# Reading a nanobody interface through its mutations

The target is an NR LBD domain-containing protein from Rhabditida, possibly just one domain of it, and the binder is a nanobody.

Target sequence: MGREKDVSTRLIRPTIPEFDISRLLLFVERWDPDWEHDASIKIFDEGIAQYMLTDIESHYKYMAALILSKPSLRCRLVDKEPDDILDAEGNRITLVRRFRPAFV

Starting nanobody: QVQLVESGGGLVQPGGRLRLSCAASGFSIANEIVQWYRQSPGTERELVAAIVVENGFGDYGDSVKGRFTISRDNAKTTVYLEMNSLKPEDTATYYCSAEYRGTQYWGRGTQVTVSS

The predicted pose of the binder on its target:
Amino acid sequence: MGREKDVSTRLIRPTIPEFDISRLLLFVERWDPDWEHDASIKIFDEGIAQYMLTDIESHYKYMAALILSKPSLRCRLVDKEPDDILDAEGNRITLVRRFRPAFV
Amino acid sequence: QVQLVESGGGLVQPGGRLRLSCAASGFSIANEIVQWYRQSPGTERELVAAIVVENGFGDYGDSVKGRFTISRDNAKTTVYLEMNSLKPEDTATYYCSAEYRGTQYWGRGTQVTVSS
Repeated sequence: MGREKDVSTRLIRPTIPEFDISRLLLFVERWDPDWEHDASIKIFDEGIAQYMLTDIESHYKYMAALILSKPSLRCRLVDKEPDDILDAEGNRITLVRRFRPAFV
Repeated sequence: QVQLVESGGGLVQPGGRLRLSCAASGFSIANEIVQWYRQSPGTERELVAAIVVENGFGDYGDSVKGRFTISRDNAKTTVYLEMNSLKPEDTATYYCSAEYRGTQYWGRGTQVTVSS
């Protein structure tokens, strides 16, 4: 089972290359305080004190947390490295292994 | 010139304690993640611990969790690795490392020997 861990947001990295800005702003506007602590954000431990995000919803929650200046998040560690992420239409999103997105 | 320098290694008995230091020159580590790795002859480098220097958040490899503590000074210029309850299997060369402007830099290492 995936365990829960408090992880610095500086050690978490996104793995999808693009974000829908309108959707991201909705996550910021409608931020649920529980998301900081409820372990709904899922990560995989890459073995260099670096944690990759594993699904679309976790990406948006994480990016919203960064915008809201959250220093750490209670996350769920998954045991299996993700191969693919699928969007709502079932389309494959190619994972980015070393990704540092830029946005305002 | 960007440089990382480790210090504080030595010979200790099992159960002993050492404190390693990592200092940077040519750049500031205050906004960086600093990592400690170790390597014994014939093995791959093993991540020991990492610190987000800005806020002091530390993370640890399973083999040292509960025995080692990573920290930094108030000025955020030096990172420390406090090693307690040392075991012979902790014998290794210890390296600090940081990414700066997209490049990973490594110190030359400091030797830790735990002799029974």

The target's site comprises strand residues Lys5, Asp6, Val7, Ser8, Tyr51 and Ser72, helical Arg10 and Leu11, and a loop from Gly47 to Gln50. Numbering runs sequentially along each chain rather than by an antibody scheme.

Binding was never measured, and every structure and effect here is a computed prediction. Each round mutates the baseline, the best nanobody so far.

## 1. Phe57 to Asp

Does Phe57 to Asp, in CDR2, weaken or strengthen the predicted grip?

It weakens it. Phe57 lies against the target's Asp6, Val7, Ser8 and Leu11, whereas the Asp variant has no reliable placement. A small carboxylate probably cannot replace that broad ring, and the target's Asp6 may repel it.

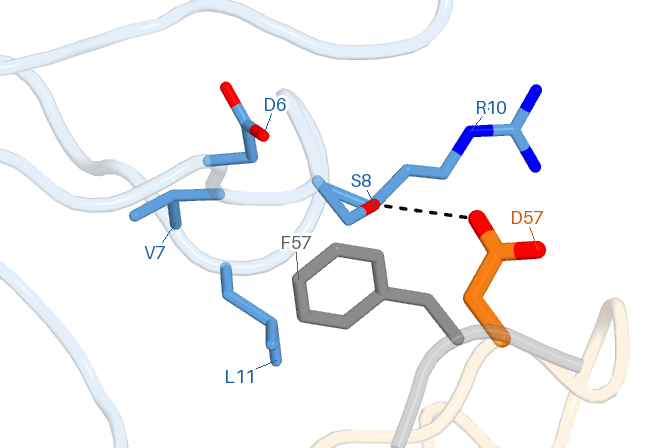
Phe57 to Asp near Asp6, Val7, Ser8, Arg10 and Leu11, with the old side chain gray, the new one orange and target residues blue. Only one of the repeated predictions is pictured each time, with dashes for its possible hydrogen bonds; the description keeps to bonds found in a majority of the models.

## 2. Asn55 to Ser

Is tighter or looser binding predicted after Asn55 to Ser, in CDR2?

Tighter. Asn55 only grazes the target's Ser8, and Ser55 makes no lasting contact, so contacts do not explain the gain. The smaller residue may suit the loop's shape. Ser55 joins the baseline.

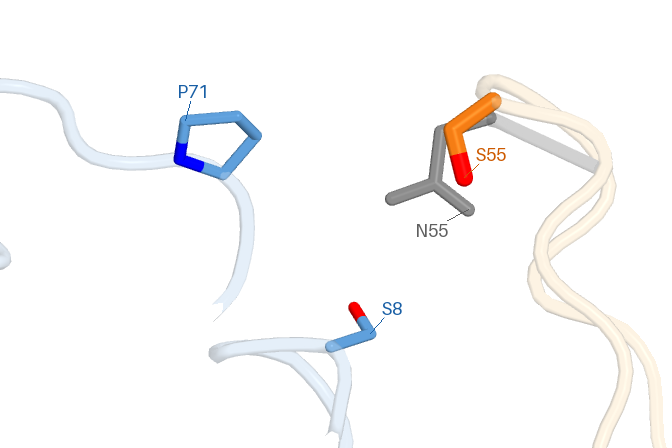
Asn55 to Ser, with the target's Ser8 and Pro71.

## 3. Phe57 to Val

Does Phe57 to Val leave predicted binding unchanged?

No, it falls sharply, and the model cannot dock the variant convincingly. Valine is hydrophobic but probably too short to cover the target's Asp6 to Ser8 and Leu11 as the ring does.

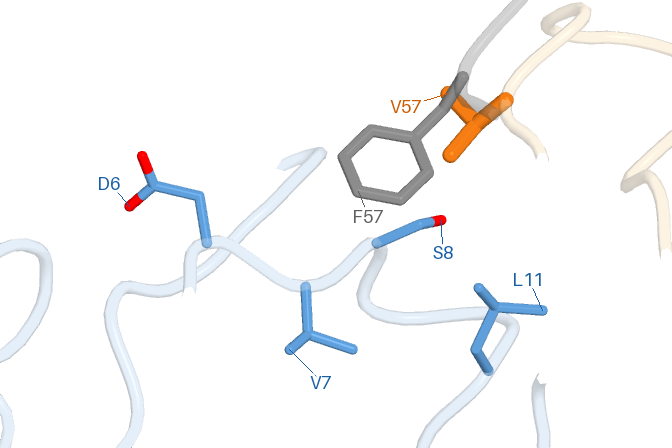
Phe57 to Val, with the target's Asp6, Val7, Ser8 and Leu11.

## 4. Phe57 to Leu

Should Phe57 to Leu be considered a gain-of-binding variant?

No, it is predicted to lose heavily, leaving the binding geometry uncertain. Leucine reaches farther than valine but has no flat face, which suggests that hydrophobicity alone is not enough against the target's strand.

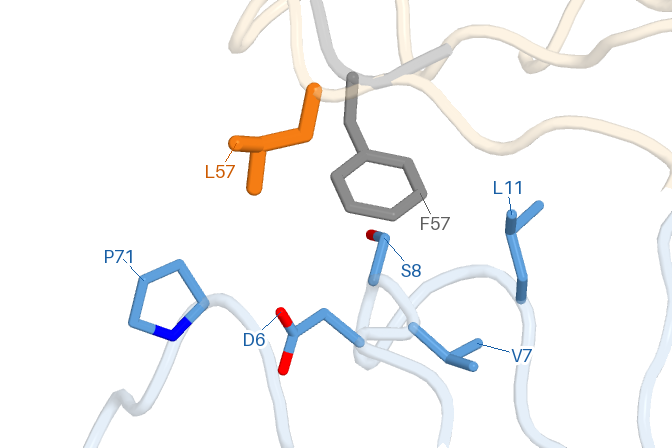
Phe57 to Leu, with the target's Asp6, Val7, Ser8, Leu11 and Pro71.

## 5. Phe57 to His

Does Phe57 to His weaken or strengthen the modelled grip?

It weakens it greatly, and no trustworthy complex emerges. Histidine keeps an aromatic ring, but a smaller, more polar one that is probably a poor partner for the target's Val7 and Leu11.

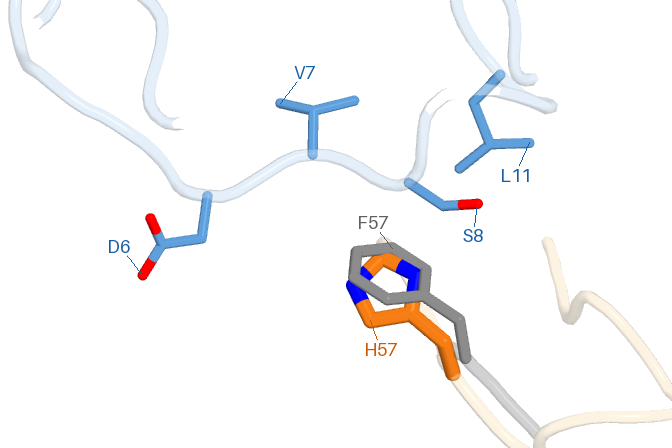
Phe57 to His, with the target's Asp6, Val7, Ser8 and Leu11.

## 6. Glu99 to Tyr

Is binding expected to be tighter or looser after Glu99 to Tyr, in CDR3?

Much looser. Glu99 merely brushes the target's Arg98, yet the Tyr variant has no dependable fit. So faint a contact hardly explains the loss, though charge attraction or the shape of CDR3 may matter.

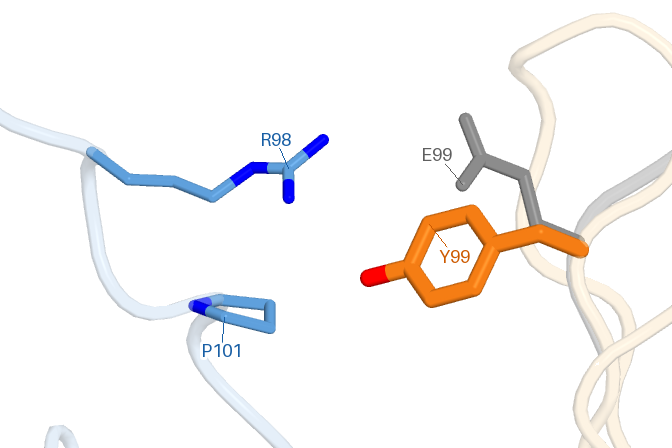
Glu99 to Tyr, overlaid on the earlier design's pose, with the target's Arg98 and Pro101.

## 7. Phe57 to Trp

Does Phe57 to Trp leave computed binding unchanged?

No, it goes up. Trp57 keeps the contacts with the target's Asp6, Val7 and Ser8, gives up Leu11 and reaches Ser72. The larger ring system probably covers the strand surface more fully. Trp57 is carried forward with Ser55.

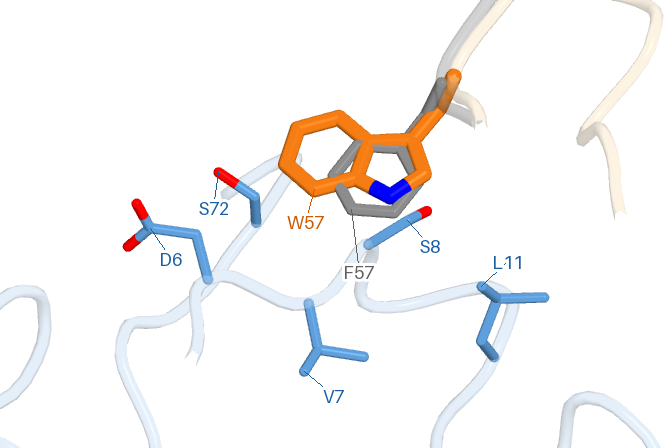
Phe57 to Trp, with the target's Asp6, Val7, Ser8, Leu11 and Ser72.

## 8. Trp57 to Asp

Does Trp57 to Asp count as a gain-of-binding variant?

No, the predicted loss is large. The indole's packing against the target's Asp6, Val7, Ser8 and Ser72 gives way to an unresolved interface. As in round 1, a short, charged side chain seems unable to stand in for a ring.

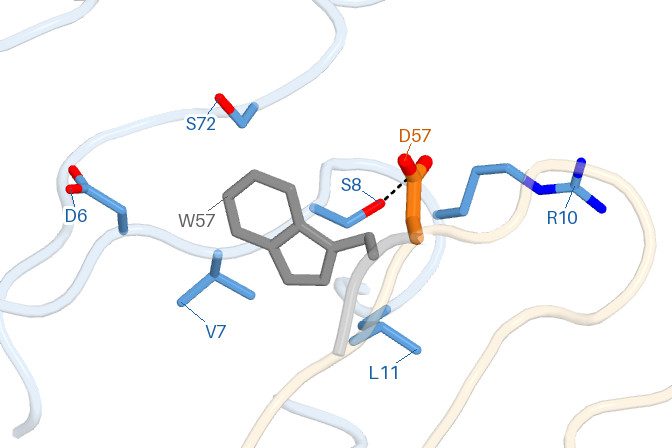
Trp57 to Asp, with the target's Asp6, Val7, Ser8, Arg10, Leu11 and Ser72.

## 9. Ile33 to Met

Does Ile33 to Met, in CDR1, weaken or strengthen the predicted hold?

It weakens it severely. Ile33 rests on the target's Leu11, while the Met variant cannot be placed with confidence. Methionine is also nonpolar, but its longer, flexible chain may lose the snug fit of a branched one.

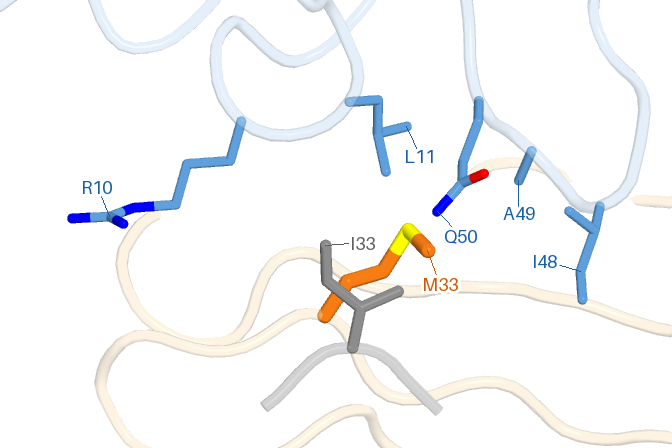
Ile33 to Met, with the target's Arg10, Leu11, Ile48, Ala49 and Gln50.

## 10. Ile33 to Thr

Is modelled binding tighter or looser after Ile33 to Thr?

Far looser, with no clear docking position. Threonine branches like isoleucine but is shorter and carries a hydroxyl, so it probably offers the target's Leu11 too little nonpolar surface.

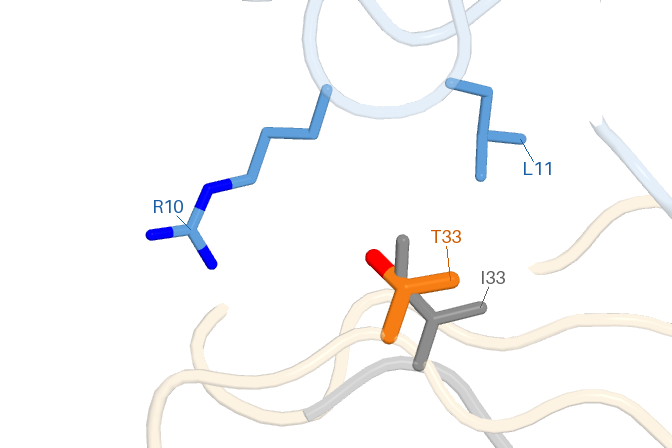
Ile33 to Thr, with the target's Arg10 and Leu11.

## 11. Val52 to Ile

Is predicted binding unchanged by Val52 to Ile, in CDR2?

No, it drops steeply. Val52 nestles against the target's Arg10 and Leu11, and one extra methyl group leaves the complex in doubt. There may be no room to spare here.

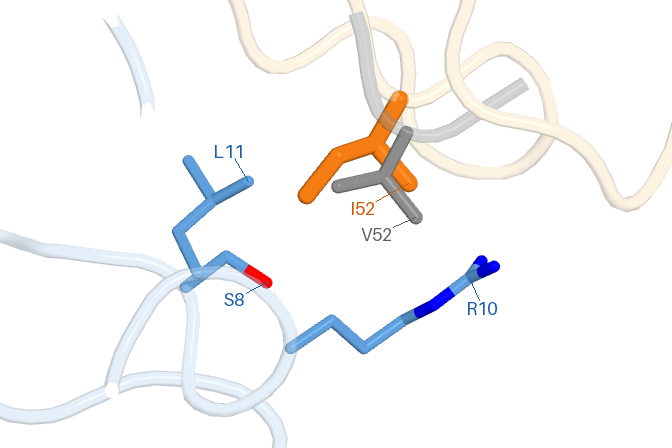
Val52 to Ile, with the target's Ser8, Arg10 and Leu11.

## 12. Glu54 to Tyr

Should Glu54 to Tyr, in CDR2, be considered a gain-of-binding variant?

No, it is expected to bind much less well. Glu54 forms a salt bridge with the target's Arg10 in the starting design but only skims it in the baseline. The Tyr variant yields no credible complex, perhaps because even loose charge attraction helps or because the ring crowds the loop.

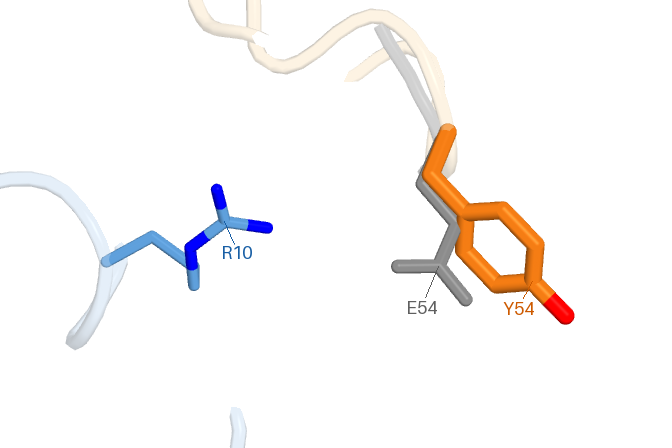
Glu54 to Tyr, overlaid on the earlier design's pose, with the target's Arg10.

## 13. Asp59 to Phe

Does Asp59 to Phe, in CDR2, weaken or strengthen the computed grip?

It weakens it greatly. Asp59 forms a salt bridge with the target's Lys5, hydrogen bonds to Tyr51, and packs against Leu11 and Tyr51. Phenylalanine can make neither polar bond, which probably explains why the variant finds no settled position.

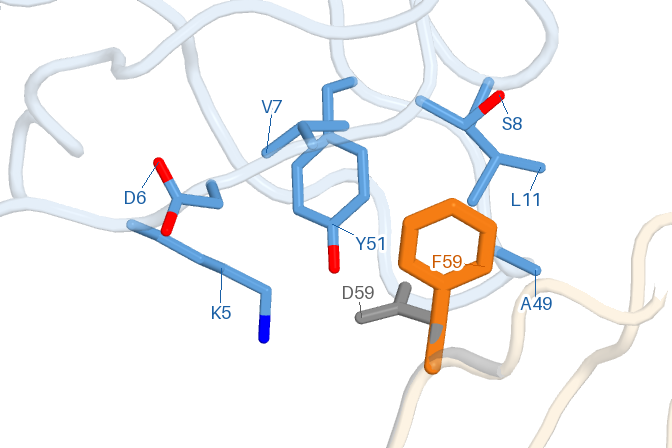
Asp59 to Phe, overlaid on the earlier design's pose, with target residues including Lys5, Leu11, Ala49 and Tyr51.

## 14. Asp59 to Ile

Is tighter or looser binding predicted after Asp59 to Ile?

Much looser, again without a reliable placement. Isoleucine is less bulky than phenylalanine but equally unable to bond with the target's Lys5 and Tyr51, pointing to the missing carboxylate as the likely shared problem.

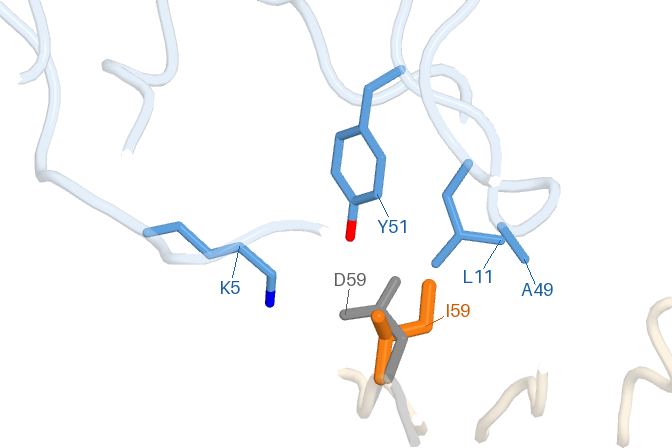
Asp59 to Ile, overlaid on the earlier design's pose, with the target's Lys5, Leu11, Ala49 and Tyr51.

## 15. Gln35 to Arg

Does Gln35 to Arg, in CDR1, leave predicted binding unchanged?

No, it rises sharply. Gln35 hydrogen bonds to the target's Ile48 backbone in the starting design, but in the baseline makes only glancing contact with Ile48 and Ala49. Arg35 hydrogen bonds to the backbone of both. Its longer reach and multiple donors likely suit the loop's carbonyl oxygens. Arg35 enters the baseline.

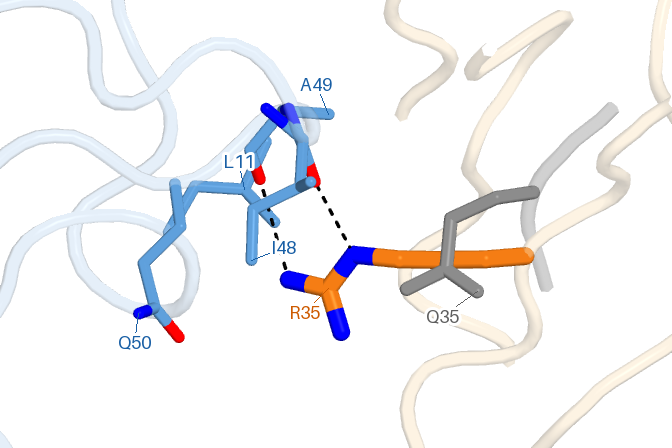
Gln35 to Arg, with the target's Leu11, Ile48, Ala49 and Gln50.

## 16. Ile33 to Tyr

Does Ile33 to Tyr qualify as a gain-of-binding variant?

No, a large loss is predicted, and the interface becomes uncertain. The ring may be too bulky where Ile33 meets the target's Leu11. Together with Met and Thr, this suggests a need for both the right shape and a nonpolar surface.

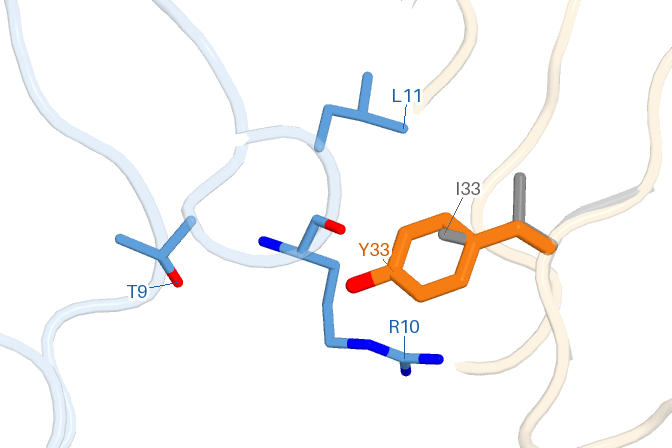
Ile33 to Tyr, overlaid on the earlier design's pose, with the target's Thr9, Arg10 and Leu11.

## The resulting design

The best design combines Asn55 to Ser, Phe57 to Trp and Gln35 to Arg. It is predicted to bind far better than the starting nanobody, and its interface is modelled with confidence.

Final nanobody: QVQLVESGGGLVQPGGRLRLSCAASGFSIANEIVRWYRQSPGTERELVAAIVVESGWGDYGDSVKGRFTISRDNAKTTVYLEMNSLKPEDTATYYCSAEYRGTQYWGRGTQVTVSS

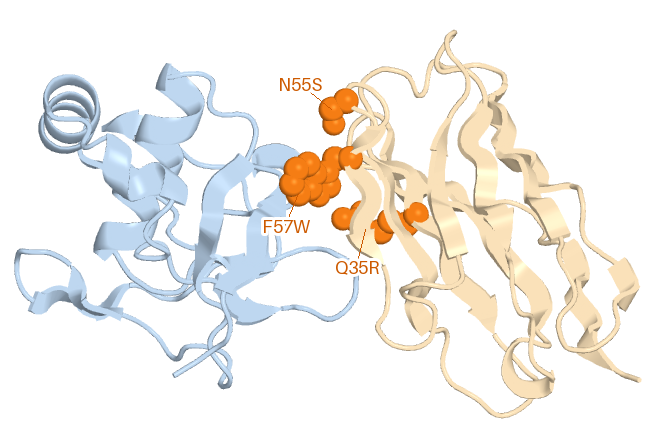
The whole final complex, with the target pale blue, the binder pale orange and side chains that differ from the start as orange spheres.

## What this target wants from a binder

The predictions favor a large aromatic side chain at binder position 57, ideally Trp, against the target's Asp6 to Ser8 and Ser72. They favor a long hydrogen bond donor, Arg, at 35 for the backbone of the target's Ile48 and Ala49, and Asp at 59 for its Lys5 and Tyr51. Around the target's Leu11, they favor compact, branched hydrophobes: the binder's Ile33 and Val52. Ser is preferred to Asn at 55, despite having no steady contact.

The binder's Asn31 adds a backbone hydrogen bond with the target's Arg10, its framework Leu47 packs against Ile48 and Ala49, and its Lys65 sits near the like-charged Lys5. All three are untested.

The predictions argue against smaller or charged residues at 57, nonpolar ones at 59, reshaping Ile33 or Val52, and replacing Glu54 or Glu99 with Tyr, however marginal their contacts look.